Researcher: The target is a GIY-YIG domain-containing protein from Planctobacterium marinum: MVAKTLMWFVYLLRVQQSQALYCGISNDLEARIASHRKGTGAKYLRNKPFELVWFMALEGRSLASKYEYQIKRLPKKEKERLVQNAPHPVHFDFSDQQ

The starting design is a 93-residue minibinder: GSARDLAEAKRRFRELAERVASEPALTPDSRERLQVRLRAIEQLLRIAEKEVAAEVAAGPRASAAMRRRVSNLINGIRFELDFAQDKFERFAQ

Structure prediction before any mutation:
Amino acid sequence: MVAKTLMWFVYLLRVQQSQALYCGISNDLEARIASHRKGTGAKYLRNKPFELVWFMALEGRSLASKYEYQIKRLPKKEKERLVQNAPHPVHFDFSDQQ
Amino acid sequence: GSARDLAEAKRRFRELAERVASEPALTPDSRERLQVRLRAIEQLLRIAEKEVAAEVAAGPRASAAMRRRVSNLINGIRFELDFAQDKFERFAQ
């Protein structure tokens, strides 16, 4: 029951040197950021200083994965708009997906 | 500043967590759903503690970008607290 009710985060990290925005999801954002910083997370982020610049809490992994997919497909300009509008949530309509 | 804002967010979190734990009007399901949200907010508070500590340690040398990032993180926590508070009030009716 606990696993089915866990909150998940979708988040954006800004890589300091390139200014690229990395999107991920996690049910333990603190632990995930720590793993990225020490090089045991995403290969892309190894040895690259970054900062958390945006997040959104979502009910469950399935919804978070759908948000991750949509956000990764956004042009950088639109990802930057999410960061500029923090903390306001973004909404994607999944009602036509089966 | 950011340290004061974080302290207020922590106070709001503790007060809401106590009310959620003790409110007899909540069903067990509603209490659990609120506690799941509170655990997520607690994670954000731990992240904010580290960021505020870094900002305080930098003092006058903290960049504008750092200050904006810390402020936005705290505002995100406030948003989640507001949402959880609203759900609590609706579930407790």

How does it sit?

Modeller: Binder helix 2 lies across target Met7, Phe9 and Leu29 and forms salt bridges with target Glu30 and Glu59. Helix 3 covers target Val53, Phe55, Pro87 and Pro89. All structures and binding effects here are computed, not measured.

Researcher: What does Gln43Arg+Ile47Leu+Ile77Met do to the binder? Gln43 hydrogen-bonds to the backbone of target Asn27 and Leu29, Ile47 rests on target Leu29 and Glu30, and Ile77 grazes target Phe55.

Modeller: Predicted affinity is far lower. No reliable pose emerges, so the cause is unclear.

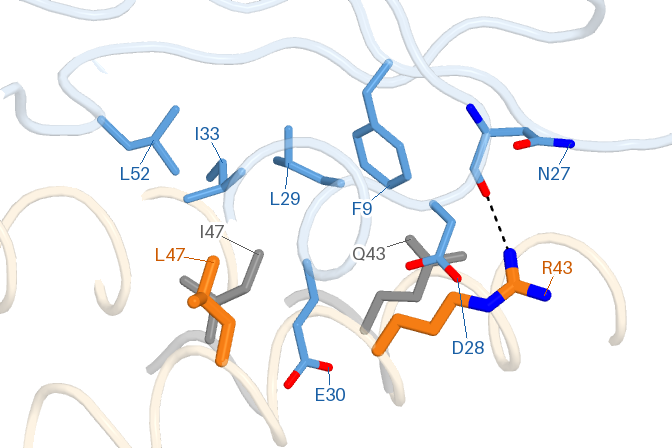
Gln43Arg and Ile47Leu near target Asn27, Leu29 and Glu30, with old side chains gray, new ones orange and target residues blue. Here and below, any dashes link polar atoms that lie close in one sampled model; the text goes by what most predictions agree on, which may be fewer bonds.

Researcher: And Ile47Leu+Phe83Arg, where Phe83 has no steady contact?

Modeller: That is expected to hurt. Leu47 loses target Leu29, Arg83 only brushes the target, and binder Arg46 loses its salt bridge to target Glu30. Isoleucine's shape may suit position 47 better.

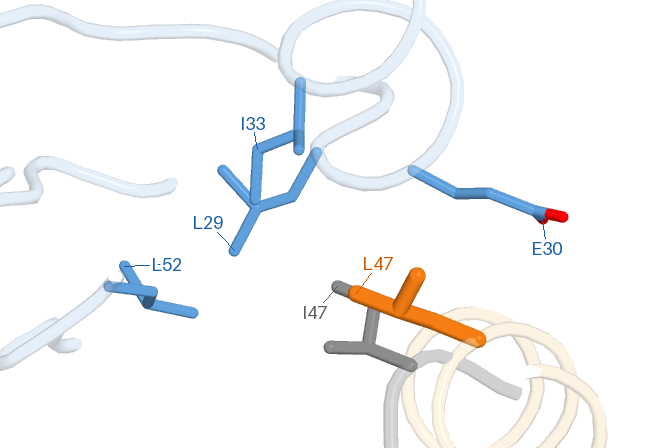
Ile47Leu beside target Leu29 and Glu30.

Researcher: Leu73, in helix 3, lies against target Phe55. What about Leu73Ile?

Modeller: The modelled interaction gets stronger, and this becomes the parent sequence. Ile73 touches the same residue, so the contacts don't explain the gain; its branching may fit the ring better.

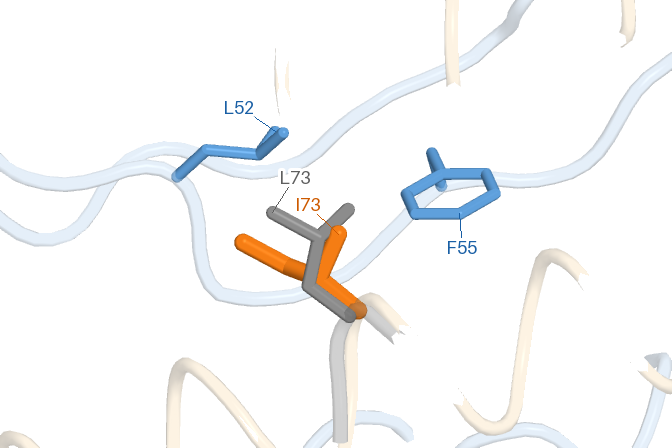
Leu73Ile beside target Leu52 and Phe55.

Researcher: Next is Arg37Gln+Lys50Glu. Arg37 contacts target Met7 and pairs with target Glu59, while Lys50 pairs with target Glu30.

Modeller: This is predicted to destabilize the complex. Both salt bridges go, and Glu50 puts negative charge beside target Glu30, a plausible source of repulsion.

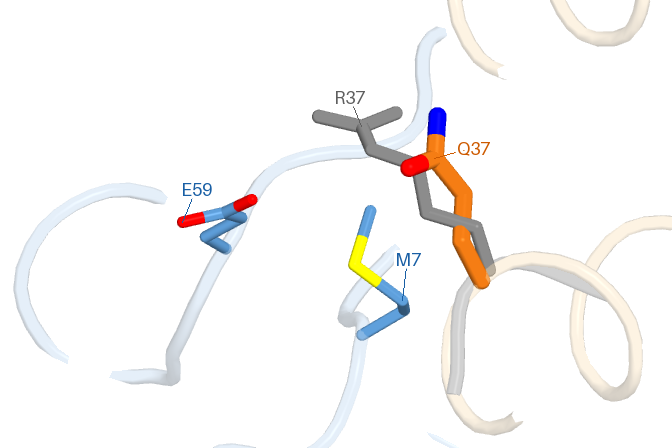
Arg37Gln near target Met7 and Glu59.

Researcher: How does Val36Tyr+Gln43His+Gly76Met fare? Val36 sits on target Leu6 and Met7, Gln43 holds the target backbone, and Gly76 skims target Phe55 and Pro87.

Modeller: It is much less likely to bind, by the model, and has no dependable pose. The larger side chains might crowd the interface.

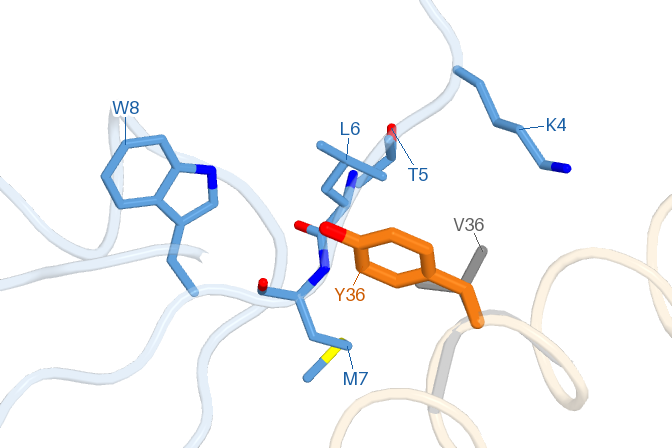
Val36Tyr, laid onto the parent's pose, near target Leu6 and Met7.

Researcher: Consider Gln43Tyr+Glu51Gln+Lys87Leu. Gln43 has those backbone bonds, binder Glu51 sits near the target's own Glu51, and Lys87 has no lasting partner.

Modeller: Predicted affinity drops. Tyr43 hydrogen-bonds to target Asp28, Leu29 and Glu30, while Gln51 and Leu87 make no steady contact. The pose shifts and binder Arg46 loses target Glu30, which may outweigh the new bonds.

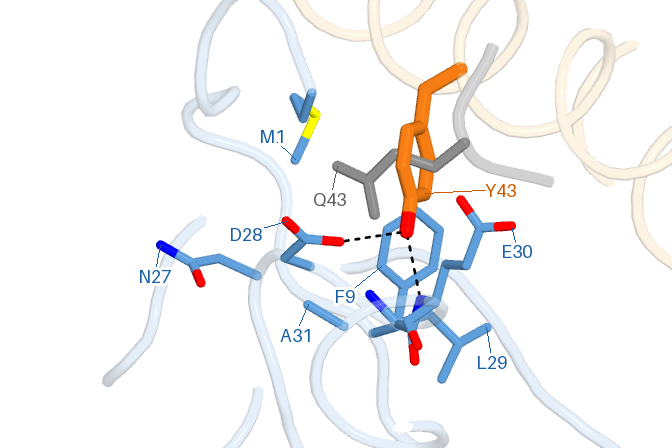
Gln43Tyr near target Phe9, Asp28, Leu29 and Glu30.

Researcher: What of Arg37Lys+Arg46His? The arginines form salt bridges with target Glu59 and Glu30, respectively.

Modeller: The modelled interaction gets much weaker. Lys37 keeps its contacts, whereas the shorter, mostly neutral His46 offers target Glu30 only a hydrogen bond. That lost charge pair is the likelier cause.

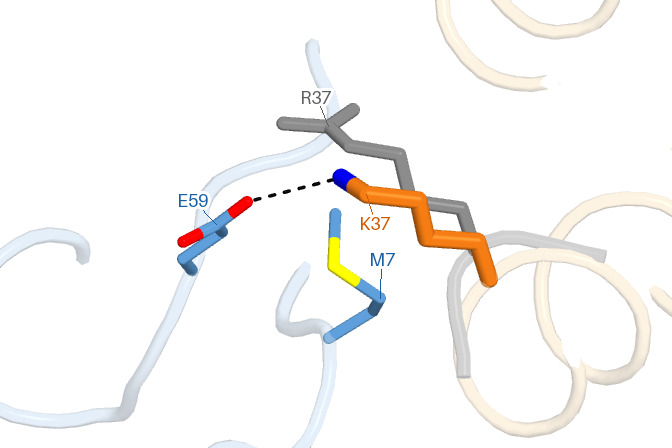
Arg37Lys near target Met7 and Glu59.

Researcher: In helix 3, Phe79 rests on target Pro89 and Phe83 is free. What does Phe79Trp+Phe83Lys do?

Modeller: It is expected to help, and both changes carry forward. Trp79 stays on target Pro89, Lys83 grazes target Ala57, and binder Glu80 gains a bond to that alanine's backbone. A broader ring may cover the proline better, though neither change is isolated.

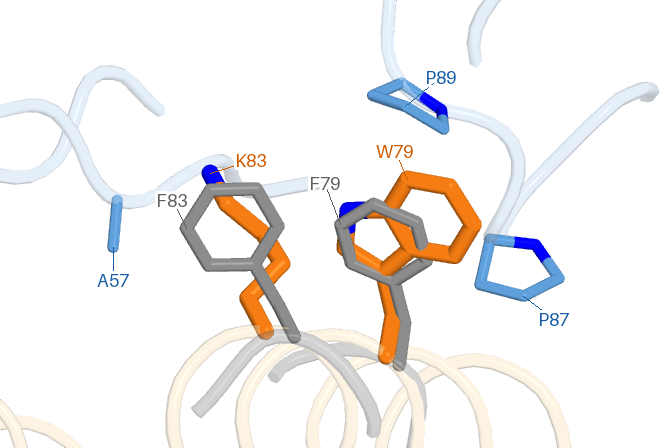
Phe79Trp and Phe83Lys near target Ala57, Pro87 and Pro89.

Researcher: Then Glu51Lys+Asn72Val? Binder Glu51 faces a like charge, and Asn72 touches target Ala86.

Modeller: Predicted affinity falls sharply. The pose shifts, Lys51 forms no salt bridge with target Glu51, and Val72 only skims target Val53 to Phe55. The displacement may cost more than the charge reversal offers.

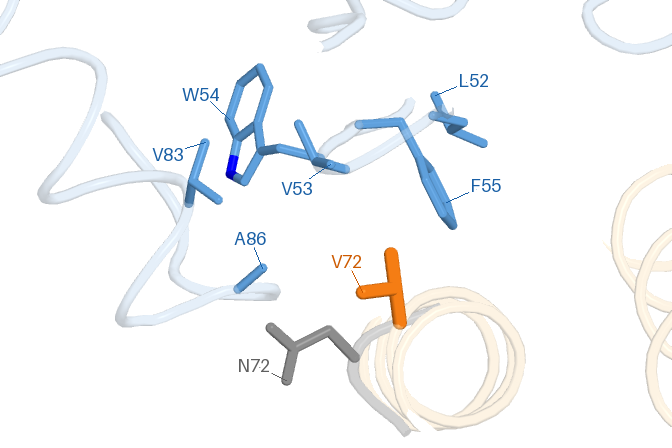
Asn72Val near target Val53, Trp54, Phe55 and Ala86.

Researcher: What happens with Leu44Tyr+Lys50Glu? Leu44 nestles against target Phe9 and Phe55, and Lys50 pairs with target Glu30.

Modeller: The pair is predicted to destabilize the complex severely, leaving no credible pose. Tyrosine may be too bulky there, and glutamate may again repel target Glu30.

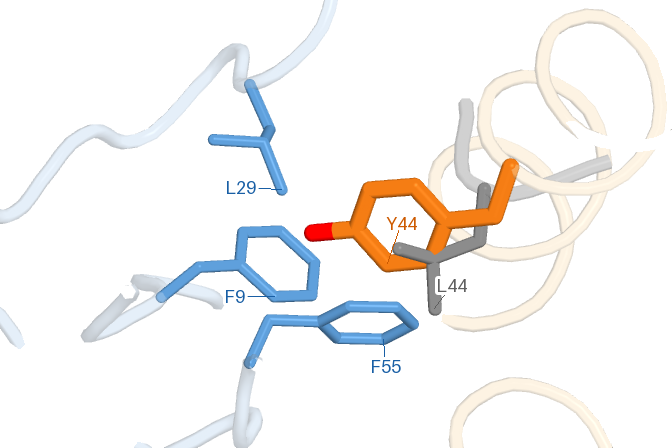
Leu44Tyr near target Phe9, Leu29 and Phe55.

Researcher: And Asp29Trp+Asn72His+Ile73Phe? Asp29 has no steady partner, Asn72 meets target Ala86, and Ile73 meets target Phe55.

Modeller: By the model, this variant is less likely to bind. Trp29 stays free, His72 keeps its contact, and Phe73 adds target Leu52, which binder Arg69 loses. The rings may disturb the fit of helix 3.

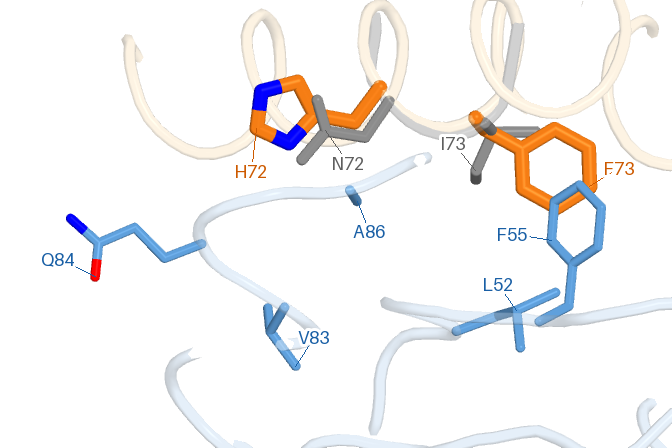
Asn72His and Ile73Phe near target Leu52, Phe55 and Ala86.

Researcher: Arg69 lies along target Glu51, Leu52 and Val53, with a salt bridge to the glutamate. What about Arg69Trp?

Modeller: Expect it to hurt badly. Trp69 touches only target Glu51, without the salt bridge, and binder Glu80 loses target Ala57. This site seems to need arginine's reach and charge.

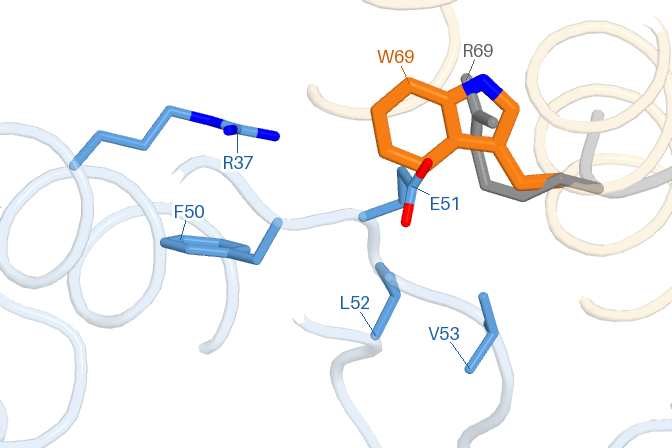
Arg69Trp near target Glu51, Leu52 and Val53.

Researcher: How about Arg46Phe+Glu51Arg? Arg46 pairs with target Glu30, and binder Glu51 still neighbours target Glu51.

Modeller: The modelled interaction weakens. The binder takes a different pose, with Phe46 unengaged and Arg51 paired with target Glu59. Losing the anchor at target Glu30 may permit that move.

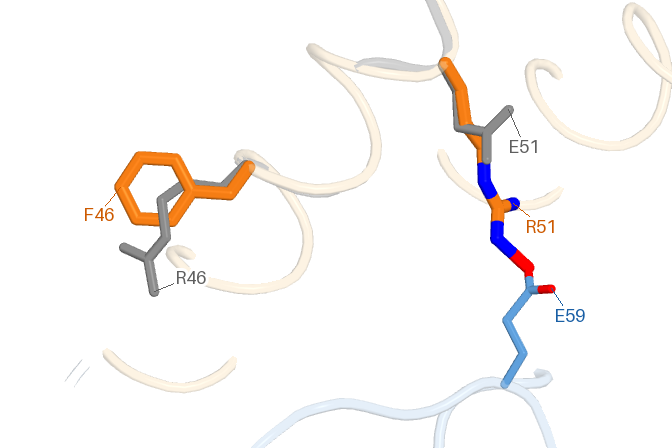
Glu51Arg and Arg46Phe with target Glu59, the old binder laid onto the new pose.

Researcher: Ala40 sits against target Met7 and Phe9. What does Ala40Ser do?

Modeller: Predicted affinity is about the same, so the parent sequence stays. Ser40 keeps both contacts, presumably because it is nearly as small.

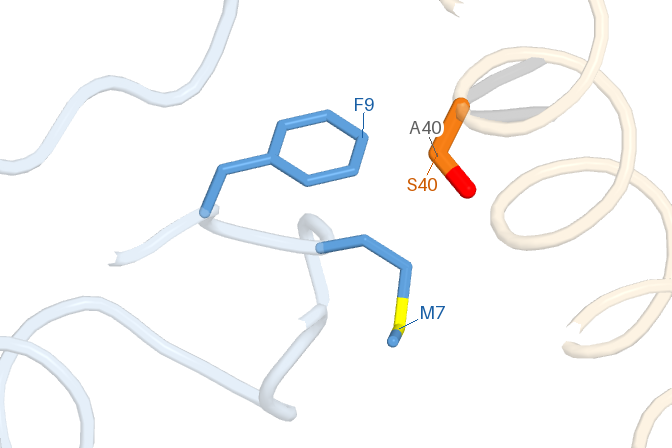
Ala40Ser beside target Met7 and Phe9.

Researcher: Next comes Glu8Gln+Val36Gly+Arg37Met. Glu8 is off the interface, Val36 touches target Leu6 and Met7, and Arg37 contacts target Met7 and Glu59.

Modeller: Together they are predicted to stabilize the complex, giving a new parent sequence. Gln8 stays free, Gly36 barely meets the target, and Met37 keeps target Met7 without the salt bridge. Binder Glu32 gains target Val2 and the backbone of target Thr5, so trimming position 36 may let that loop approach, though the credit can't be divided.

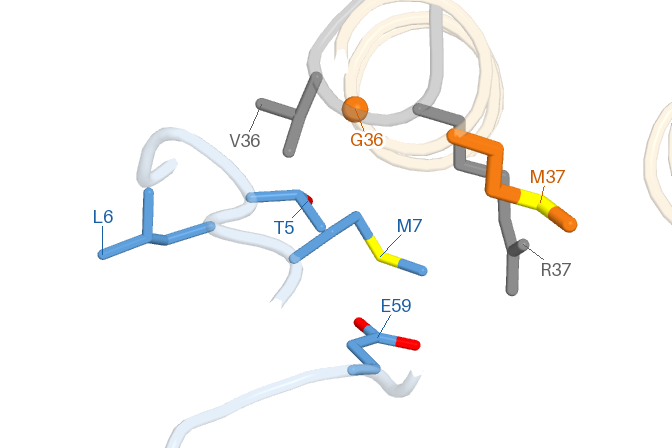
Val36Gly and Arg37Met near target Thr5, Leu6, Met7 and Glu59.

Researcher: And Ala40Ser+Glu80Leu? Ala40 touches target Met7 and Phe9, and Glu80 hydrogen-bonds to the backbone of target Ala57.

Modeller: Binding becomes far less likely, by the model. Ser40 keeps its contacts and Leu80 reaches target Met7, Ala57 and Phe92, but the backbone bond goes and the pose shifts. Since Ala40Ser alone was neutral earlier, Glu80Leu is the probable cause.

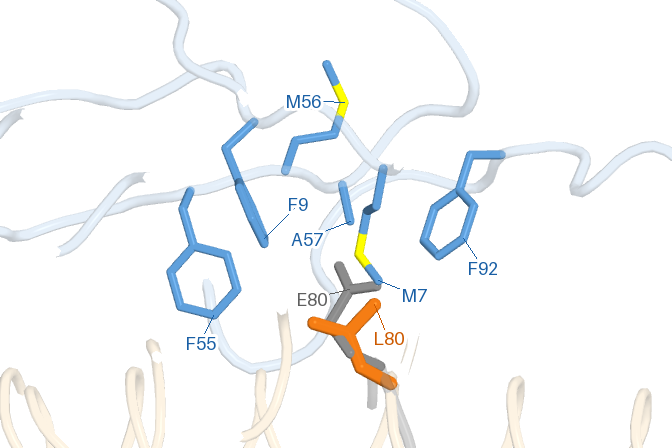
Glu80Leu near target Met7, Ala57 and Phe92.

Researcher: Glu32 touches target Val2 and Lys4 and bonds to the backbone of target Thr5. What of Glu32Asp?

Modeller: The modelled interaction hardly changes, and the parent sequence stands. Asp32 loses target Val2 but adds hydrogen bonds to target Lys4 and Thr5, apparently an even trade.

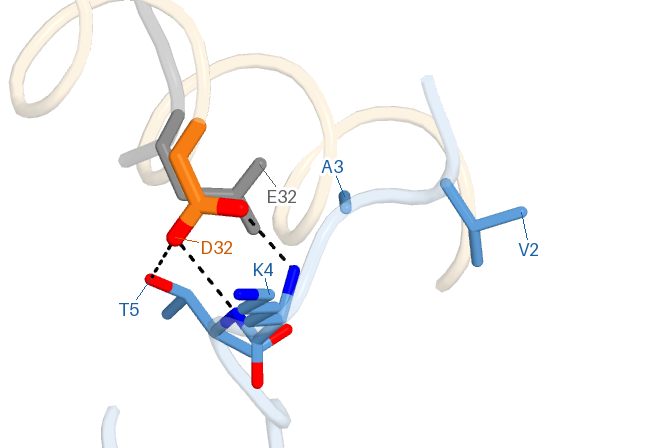
Glu32Asp beside target Val2, Ala3, Lys4 and Thr5.

Researcher: What about Ala3Pro+Gln35Arg, where neither old residue has a steady contact?

Modeller: It is expected to make little difference and is not kept. Neither new side chain engages the target, which probably explains that.

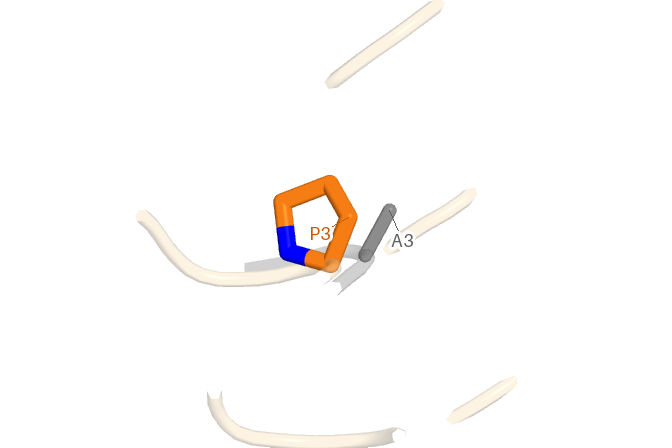
Ala3Pro, with no target residue close enough to be drawn.

Researcher: Which design is best overall?

Modeller: The one carrying Glu8Gln+Val36Gly+Arg37Met+Leu73Ile+Phe79Trp+Phe83Lys, with far higher predicted affinity than the start and a confidently modelled interface.

Its sequence is: GSARDLAQAKRRFRELAERVASEPALTPDSRERLQGMLRAIEQLLRIAEKEVAAEVAAGPRASAAMRRRVSNIINGIRWELDKAQDKFERFAQ

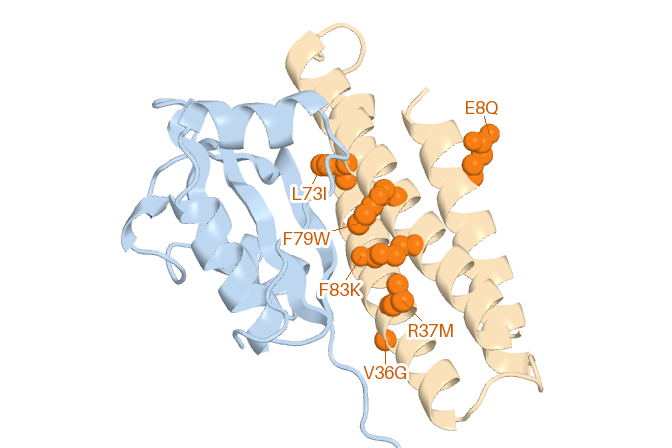
The final complex, target pale blue and binder pale orange, with side chains that differ from the start as orange spheres.

Researcher: What does this target want from a binder?

Modeller: The predictions favor a close-fitting hydrophobic centre: a small residue at binder position 40, with Met37, Leu44, Ile47 and Ile73, covering target Met7, Phe9, Leu29 and Phe55. Binder Trp79 extends this over target Pro87 and Pro89.

Around it they favor positive charges, with binder Arg46 and Lys50 at target Glu30 and binder Arg69 at target Glu51. Binder Gln43, Glu80 and an acidic residue at 32 supply hydrogen bonds to the target backbone.

They disfavor replacing Arg69 with a ring and, less certainly because those changes came in groups, negative charge at 50, losing Arg46 or Gln43, bulk at 36 or 44, and leucine at 80. Added contacts are not expected to help when they displace these anchors.